# Supplementary Note: Substitutions in an Antibody Fv against an Aspartyl/Asparaginyl/Prolyl Hydroxylase Domain

## Target and site

The target is an aspartyl/asparaginyl/prolyl hydroxylase domain-containing protein from *Litorimonas cladophorae*; the sequence shown may be one domain of it.

Target sequence: MDPHVVDRVKLPLSYDAARLRAEYDAMGLHPYMFYSTVMLKLPHERKPEDPPTRSPYIMSLIEAFNQHTQVTLARLLRLEPGSEVRQHCDPMLGLEVPDSVVRLTIPIFGGENVTFYLNDTPVPMQAGECWYLKLSDQHRITHGGLEERVNLTIDMKPTQWVRDLIQDSYTAAQSHS

The site combines strands and loops. Arg86 dominates its basic side, Glu80 and Glu84 supply negative charge, and Phe34, Tyr35, Met39, Leu73, Met92 and Val97 offer greasy or aromatic surface.

The binder is an antibody Fv. Its residues carry the prefix H: (heavy) or L: (light), numbered sequentially along each chain; target residues carry none.

Starting design: VH: EVQLLESGGDLIQPGGSLRLSCAASGVPISSDPMSWVRQAPGKGLEWVSIILNNGRTFYADSVKGRFTISRDNSKNTLYLQMHSLRAEDTAVYYCARLDPGFEFDVWGKGTTVTVSS VL: DIVMTQSPSFLSASVGDRVTITCRASQGIIYYLAWYQQKPGKAPKLLIQAARFLQSGVPSRFSGSGSGTEFTLTISSLQPEDFATYYCQQYLGWPLTFGQGTKVEIK

Modelled complex:
Amino acid sequence: MDPHVVDRVKLPLSYDAARLRAEYDAMGLHPYMFYSTVMLKLPHERKPEDPPTRSPYIMSLIEAFNQHTQVTLARLLRLEPGSEVRQHCDPMLGLEVPDSVVRLTIPIFGGENVTFYLNDTPVPMQAGECWYLKLSDQHRITHGGLEERVNLTIDMKPTQWVRDLIQDSYTAAQSHS
Amino acid sequence: EVQLLESGGDLIQPGGSLRLSCAASGVPISSDPMSWVRQAPGKGLEWVSIILNNGRTFYADSVKGRFTISRDNSKNTLYLQMHSLRAEDTAVYYCARLDPGFEFDVWGKGTTVTVSS
Amino acid sequence: DIVMTQSPSFLSASVGDRVTITCRASQGIIYYLAWYQQKPGKAPKLLIQAARFLQSGVPSRFSGSGSGTEFTLTISSLQPEDFATYYCQQYLGWPLTFGQGTKVEIK
Repeated sequence: MDPHVVDRVKLPLSYDAARLRAEYDAMGLHPYMFYSTVMLKLPHERKPEDPPTRSPYIMSLIEAFNQHTQVTLARLLRLEPGSEVRQHCDPMLGLEVPDSVVRLTIPIFGGENVTFYLNDTPVPMQAGECWYLKLSDQHRITHGGLEERVNLTIDMKPTQWVRDLIQDSYTAAQSHS
Repeated sequence: EVQLLESGGDLIQPGGSLRLSCAASGVPISSDPMSWVRQAPGKGLEWVSIILNNGRTFYADSVKGRFTISRDNSKNTLYLQMHSLRAEDTAVYYCARLDPGFEFDVWGKGTTVTVSS
Repeated sequence: DIVMTQSPSFLSASVGDRVTITCRASQGIIYYLAWYQQKPGKAPKLLIQAARFLQSGVPSRFSGSGSGTEFTLTISSLQPEDFATYYCQQYLGWPLTFGQGTKVEIK
């Protein structure tokens, strides 16, 4: 896989979208901005005196990655109806970038009439899927829907394990086409 | 090219009111979050207010209840309505656009508000 | 609020010198840091995003580095047009906050 060319890979990871949504709802988050980010406390940053997590399924999901790589950030990215994220790039986010960060995207809900464009081409993400996206390339989001769109993102160091996961997933996708 | 041009700054007495304007060109005013940022003489930058592309507004605690941010999409113009002005509101007021990462990527040239008796 | 602290507050240097400005965050901000240049009487200009990525048109003598809580802006060979005040800004968390500024003067 050429990391300068391949811009999207659906990983062979699938999550229970209903459980993700239920945990998101249980957090009781307030509206804040049209594009809101909610930083999640990582499992290894929790202390014994902390109250029990309201999101054990999300925490176990993050910890599964921590068994193999270093997770540095986990966020819920919220986009309200009628909002857009204009075309931009995130120059730190890509396998081709030296000392970079890999961001995996897991849609939770709200995808109706929401389009994520990467290199001017829609990414057909569905709830509970897990995607590598080369976000160092140009991307934008349009939201013509009626409910908020929420994605879970997990940032990690691009260890060999992460590189192999993405490469193997890409190779498997080519074999089935 | 996106350009922002502020106007409406003036010398005013404490307790007075002013409305600042920011004319945008090269992009619809509603396409991105827009903000007012101020700078008191010899001091650093202070965020004042933001209006999101969906119309929702937020304010710094120091101006809440006294300032109102708004826009007129037909005139492609952002406004800051200021009431109950205080000496500490004396500053250059910049209109600024936020990019999706919340860096201030486009700034106007500023308009000066002086609150003095 | 995430407090951003710059040092030094004031810096005097000669043309050709290497200049380094430090910015510290009161808590970890990973790489979510921007640098701005403001010349006297002018609006700020975005120089660097994500700690180290230069905006289009910014001279290559400018560079940024750092992660977590400590960041630097470096000017490798100071030029007369670099006389300005430099601000860091974090954008990991709300509210967005600026450092107090570093004024750079040419000897």

In the starting model, H:Asp32 and H:Asp105 form salt bridges with Arg86, H:Arg56 pairs with Glu80, and the light chain covers Leu73, Met92 and Val97. All structures and outcomes here are computed, not measured. Each candidate is compared with the incumbent, the best design so far.

## Candidate 1: H:Asn53→Val, H:Arg56→Trp

The modeled complex suggests that H:Asn53→Val with H:Arg56→Trp, versus the incumbent, leaves binding to the target about the same. The incumbent stays. H:Asn53 hydrogen-bonds to the backbone of Glu84, and H:Arg56 forms a salt bridge with Glu80. H:Val53 instead touches Phe34 and Tyr35, while H:Trp56 lies against His30 and hydrogen-bonds to the backbone of Pro31. New nonpolar contact may offset the lost polar pairing.

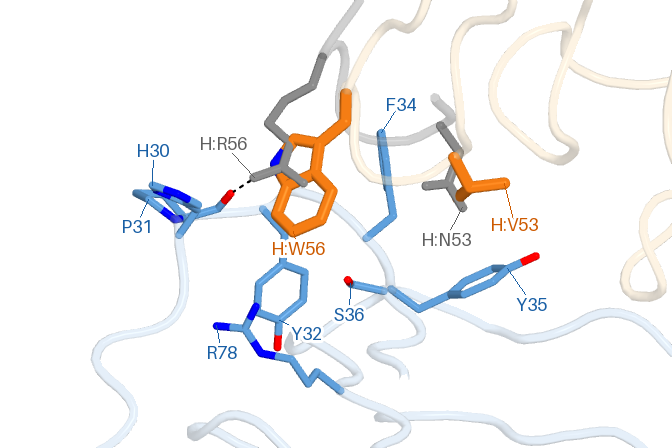
H:Asn53→Val and H:Arg56→Trp near target residues His30, Pro31, Phe34 and Tyr35, with old side chains in gray, new ones in orange and the target in blue. The close-ups each come from a single predicted structure, whose polar contacts are dashed; the discussion ignores those that don't recur across predictions.

## Candidate 2: H:Phe58→Leu, H:Pro100→Asn, L:Tyr31→Gln

H:Phe58→Leu, H:Pro100→Asn and L:Tyr31→Gln are evaluated together for their effect on binding to the target, and the predicted call is strongly unfavorable. The incumbent stays. There, H:Phe58 contacts Tyr32 and Met33, H:Pro100 sits against Val85, Arg86 and His88, and L:Tyr31 covers Met92. The model finds no reliable placement for the variant, so its new contacts cannot be read. Losing two aromatic rings probably costs contact area, but the three effects cannot be separated.

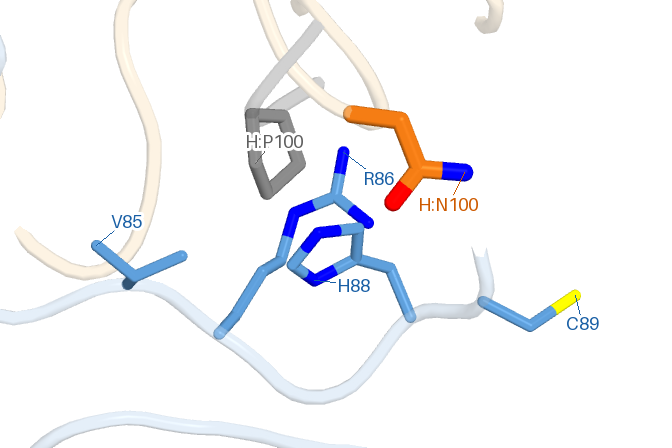
H:Pro100→Asn beside target residues Val85, Arg86 and His88.

## Candidate 3: L:Tyr31→Thr, L:Tyr32→Arg, L:Arg52→Tyr

Should L:Tyr31→Thr, L:Tyr32→Arg and L:Arg52→Tyr be adopted, the target is predicted to be held far more weakly. The incumbent stays. Its L:Tyr31 contacts Met92; L:Tyr32 contacts Leu73 and hydrogen-bonds to Arg103; L:Arg52 touches Met92 and hydrogen-bonds to the backbone of Pro98 and Asp99. The variant's pose is too uncertain to show replacements. One plausible cost is placing the positive charge of L:Arg32 near Arg103.

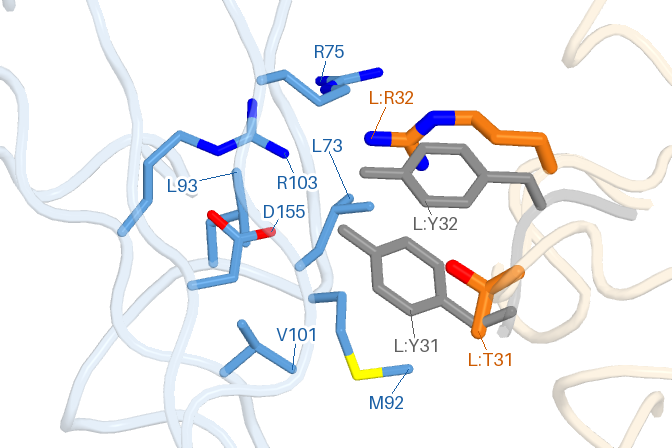
L:Tyr31→Thr and L:Tyr32→Arg near target residues Leu73, Met92 and Arg103.

## Candidate 4: L:Ile30→Leu, L:Leu92→Phe, L:Trp94→Leu

The modeled complex suggests that L:Ile30→Leu, L:Leu92→Phe and L:Trp94→Leu, versus the incumbent, tighten binding to the target. All three are carried forward. Beforehand, the side chains contact Leu73, Met39 and Met33 respectively. Afterwards, L:Leu30 makes only marginal contact with Thr72, L:Phe92 lightly meets Met39 and Leu73, and L:Leu94 has no lasting contact. L:Tyr31 gains Val101, yet H:Pro33 and H:Leu52 lose contacts with Phe34. These contacts do not explain the improvement.

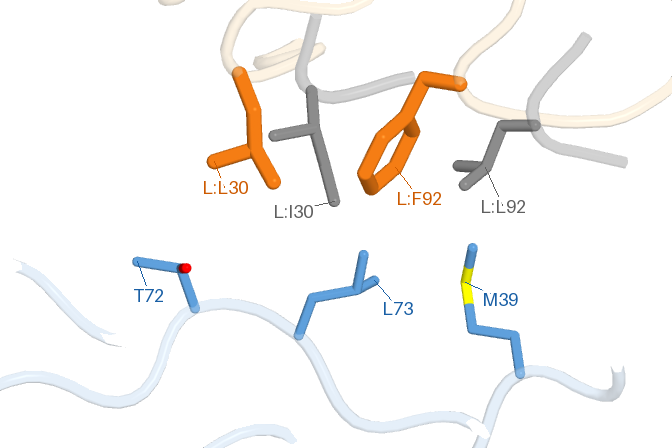
L:Ile30→Leu and L:Leu92→Phe near target residues Met39, Thr72 and Leu73.

## Candidate 5: H:Asp99→Ser, H:Phe102→Arg, H:Asp105→Gln

H:Asp99→Ser, H:Phe102→Arg and H:Asp105→Gln are evaluated for their effect on binding to the target, and the predicted call is unfavorable. The incumbent stays. Position 99 grazes Arg86 before and after. H:Phe102, without a steady contact in the incumbent, becomes an arginine hydrogen-bonded to Thr37. H:Asp105 exchanges its salt bridge with Arg86 for a hydrogen bond from glutamine. Removing negative charge opposite Arg86 is a likely contributor.

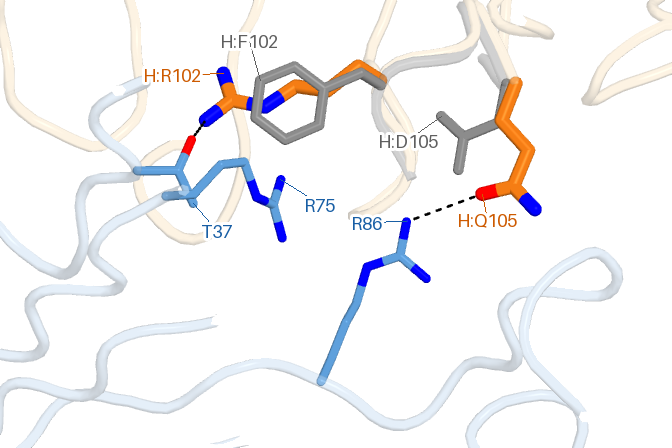
H:Phe102→Arg and H:Asp105→Gln near target residues Thr37 and Arg86.

## Candidate 6: H:Asp32→Leu, H:Asn53→Ile

Should H:Asp32→Leu and H:Asn53→Ile be adopted, the target is predicted to be held far more weakly. The incumbent stays. In it, H:Asp32 forms a salt bridge with Arg86 and H:Asn53 rests on Tyr35. No trustworthy pose emerges for the variant. Leucine cannot replace aspartate's charge, which may account for part of the loss; the share due to isoleucine is unknown.

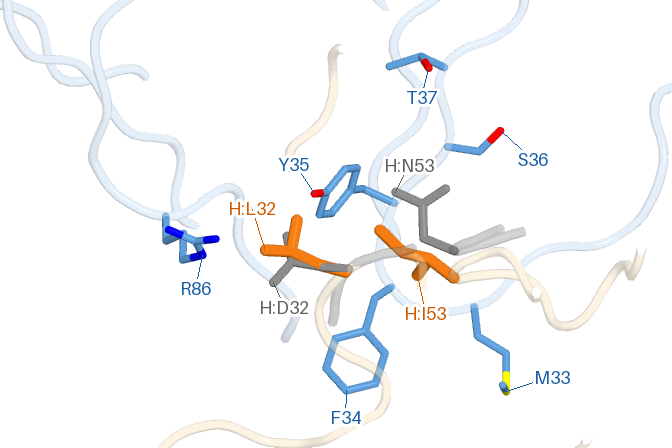
H:Asp32→Leu and H:Asn53→Ile near target residues Tyr35 and Arg86.

## Candidate 7: H:Ser31→Lys, H:Asn53→Ser

The modeled complex suggests that H:Ser31→Lys with H:Asn53→Ser, versus the incumbent, tightens binding to the target. Both are carried forward. H:Ser31 only grazes Tyr35, whereas H:Lys31 reaches Glu84 and forms a salt bridge with it. H:Ser53 gives up the contact with Tyr35 and gains nothing steady. The new charge pairing is the likelier source of the gain, though the pair is not tested separately.

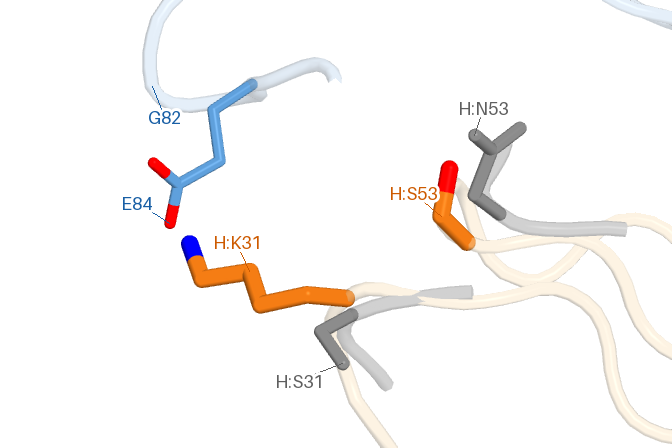
H:Ser31→Lys and H:Asn53→Ser near target residue Glu84.

## Candidate 8: H:Arg97→Glu, L:Tyr31→Ile

H:Arg97→Glu and L:Tyr31→Ile are evaluated for their effect on binding to the target, and the predicted call is strongly unfavorable. The incumbent stays. H:Arg97 lies close to the like-charged Arg86, so glutamate might seem the better match; L:Tyr31 contacts Met92 and Val101. With no dependable pose for the variant, the contacts do not settle which change does the harm. Loss of the tyrosine ring is one possibility.

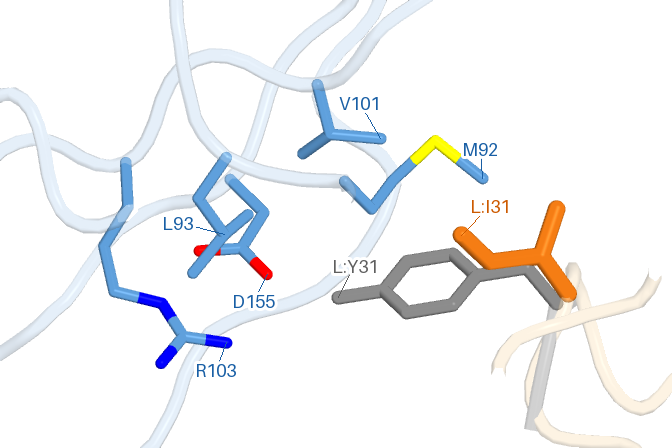
L:Tyr31→Ile near target residues Met92 and Val101.

## Candidate 9: L:Tyr32→Ser, L:Phe92→Trp

Should L:Tyr32→Ser and L:Phe92→Trp be adopted, the target is predicted to be held far more weakly. The incumbent stays. There, L:Tyr32 covers Leu73 and L:Phe92 covers Met39. The variant has no well-defined placement. Serine is probably too small to replace tyrosine's contact, while tryptophan's added bulk may also matter.

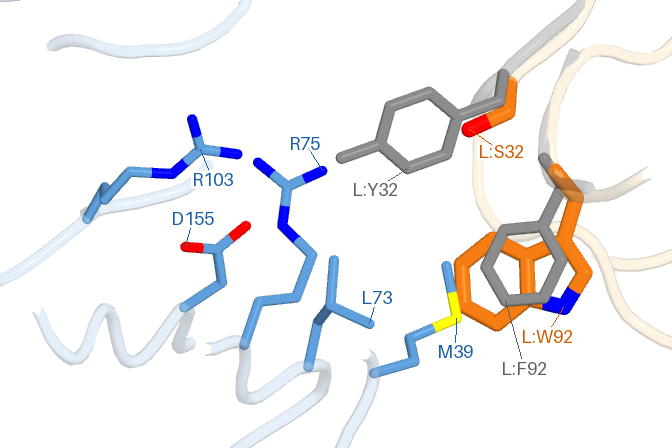
L:Tyr32→Ser and L:Phe92→Trp near target residues Met39, Leu73 and Arg103.

## Candidate 10: H:Arg97→Asp, H:Pro100→Ser, L:Phe92→Ile

The modeled complex suggests that H:Arg97→Asp, H:Pro100→Ser and L:Phe92→Ile, versus the incumbent, greatly loosen binding to the target. The incumbent stays. It places H:Arg97 near Arg86, H:Pro100 against Val85, Arg86 and His88, and L:Phe92 on Met39. The variant's interface cannot be resolved with confidence. Smaller side chains at the last two positions may surrender contact, but no single change can be blamed.

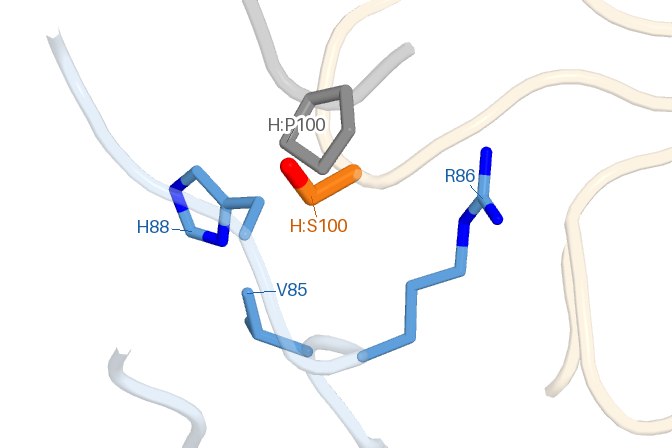
H:Pro100→Ser near target residues Val85, Arg86 and His88.

## Candidate 11: H:Leu52→Glu, H:Asn54→Ser

H:Leu52→Glu and H:Asn54→Ser are evaluated for their effect on binding to the target, and the predicted call is favorable. Both are carried forward. H:Leu52 contacts Phe34; H:Glu52 instead contacts Tyr35 and hydrogen-bonds to both the side chain and backbone of Ser36. H:Ser54 keeps its predecessor's contact with Glu80. The added polar pairing at position 52 plausibly drives the gain.

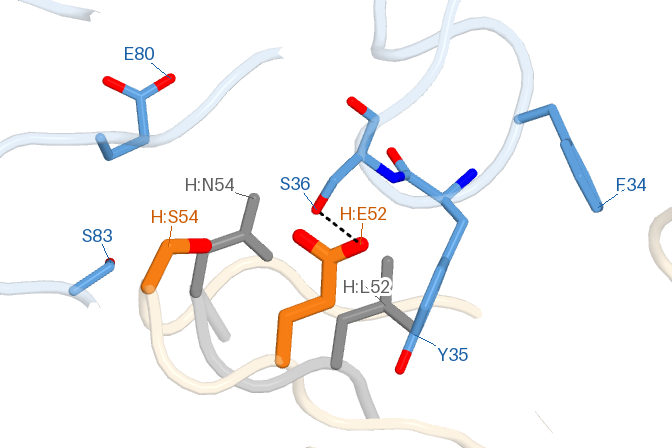
H:Leu52→Glu and H:Asn54→Ser near target residues Phe34, Tyr35, Ser36 and Glu80.

## Candidate 12: H:Pro100→Gln, L:Tyr32→Gln, L:Gly93→Leu

Should H:Pro100→Gln, L:Tyr32→Gln and L:Gly93→Leu be adopted, the target is predicted to be held far more weakly. The incumbent stays. Its H:Pro100 contacts Val85, Arg86 and His88, L:Tyr32 contacts Leu73 and hydrogen-bonds to Arg103, and L:Gly93 skims Phe34. The variant yields no clear pose. Glutamine lacks tyrosine's aromatic ring, and leucine adds bulk where glycine has none; either could contribute.

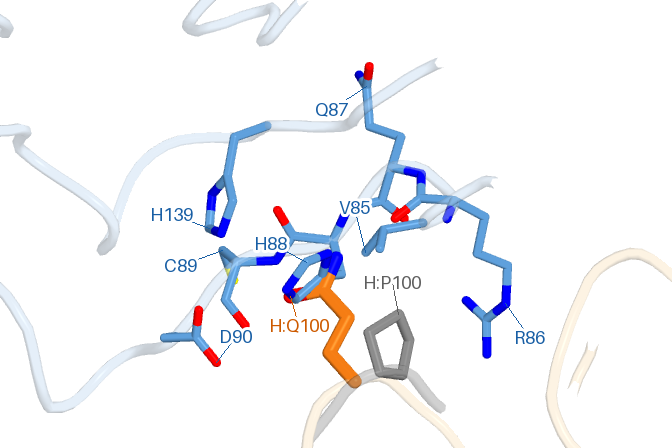
H:Pro100→Gln near target residues Val85, Arg86 and His88.

## Candidate 13: H:Asp99→Asn, L:Leu30→Val

The modeled complex suggests that H:Asp99→Asn with L:Leu30→Val, versus the incumbent, leaves binding to the target about the same. The incumbent stays. H:Asn99 gains a hydrogen bond to Arg86, where aspartate makes only slight contact. L:Leu30 rests on Leu73; the shorter valine meets Thr72 and Leu73 only lightly. The gain and loss may cancel.

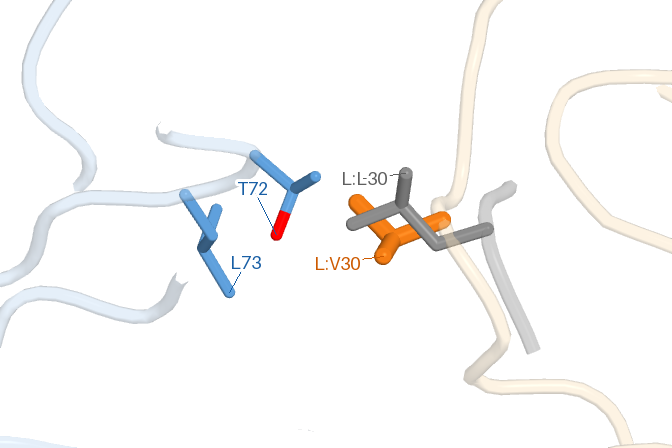
L:Leu30→Val near target residues Thr72 and Leu73.

## Candidate 14: H:Pro100→Arg, L:Arg52→Lys

H:Pro100→Arg and L:Arg52→Lys are evaluated for their effect on binding to the target, and the predicted call is strongly unfavorable. The incumbent stays. In it, H:Pro100 contacts Val85, Arg86 and His88, while L:Arg52 contacts Met92 and hydrogen-bonds to the backbone of Pro98 and Asp99. The variant's pose is unreliable. Placing arginine beside Arg86 probably adds charge repulsion; the effect of lysine remains unisolated.

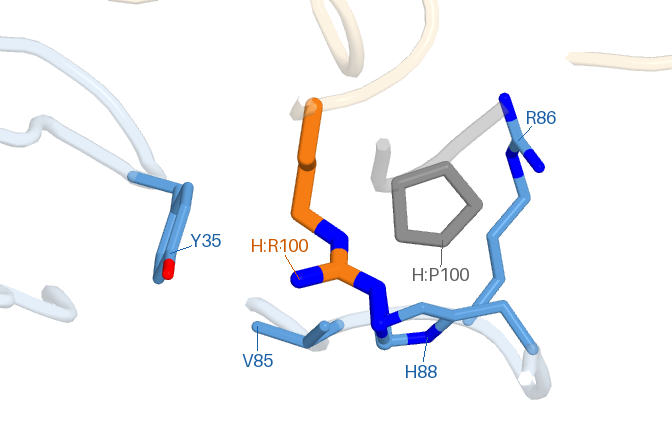
H:Pro100→Arg near target residues Val85, Arg86 and His88.

## Final design

The best design combines the substitutions from candidates 4, 7 and 11, and is predicted to bind far better than the starting design.

Final design: VH: EVQLLESGGDLIQPGGSLRLSCAASGVPISKDPMSWVRQAPGKGLEWVSIIESSGRTFYADSVKGRFTISRDNSKNTLYLQMHSLRAEDTAVYYCARLDPGFEFDVWGKGTTVTVSS VL: DIVMTQSPSFLSASVGDRVTITCRASQGILYYLAWYQQKPGKAPKLLIQAARFLQSGVPSRFSGSGSGTEFTLTISSLQPEDFATYYCQQYFGLPLTFGQGTKVEIK

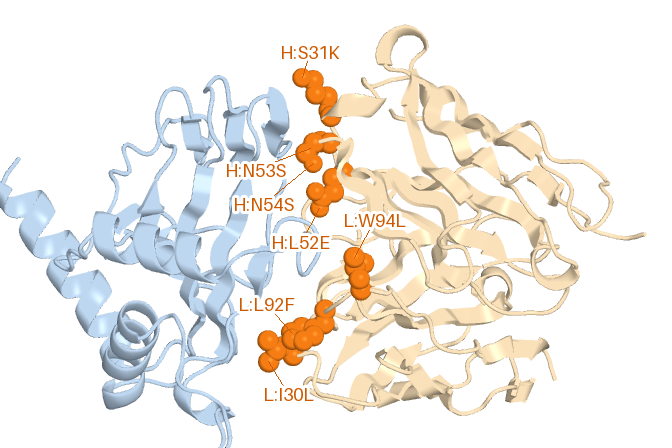
The complete final complex, with the target in pale blue, the binder in pale orange and the side chains that differ from the start as orange spheres.

## What this target wants from a binder

The predictions favor negative charge opposite Arg86: H:Asp32 and H:Asp105 both pair with it, and the candidates that remove either charge fare worse, though always alongside other changes. Across the acidic patch, they favor a basic residue at H:31 to meet Glu84. H:Arg56 pairs with Glu80, but its replacement by tryptophan is tolerated in combination. At H:52, a hydrogen-bonding glutamate that reaches Ser36 appears to suit the site better than leucine.

The light chain is best kept aromatic at L:31 and L:32, over Met92, Val101 and Leu73, and at L:92 phenylalanine is the favored choice over Met39. L:Arg52 is worth keeping for its contacts with Met92, Pro98 and Asp99. L:30 accepts leucine or valine with little apparent difference.

H:Pro100 merits the most caution: asparagine, serine, glutamine and arginine all appear in candidates predicted to be far worse, although never alone. Acidic replacements of H:Arg97 also appear only in such candidates, so its closeness to Arg86 is not sufficient reason to reverse its charge. These shared failures mark positions to preserve, not proven individual causes.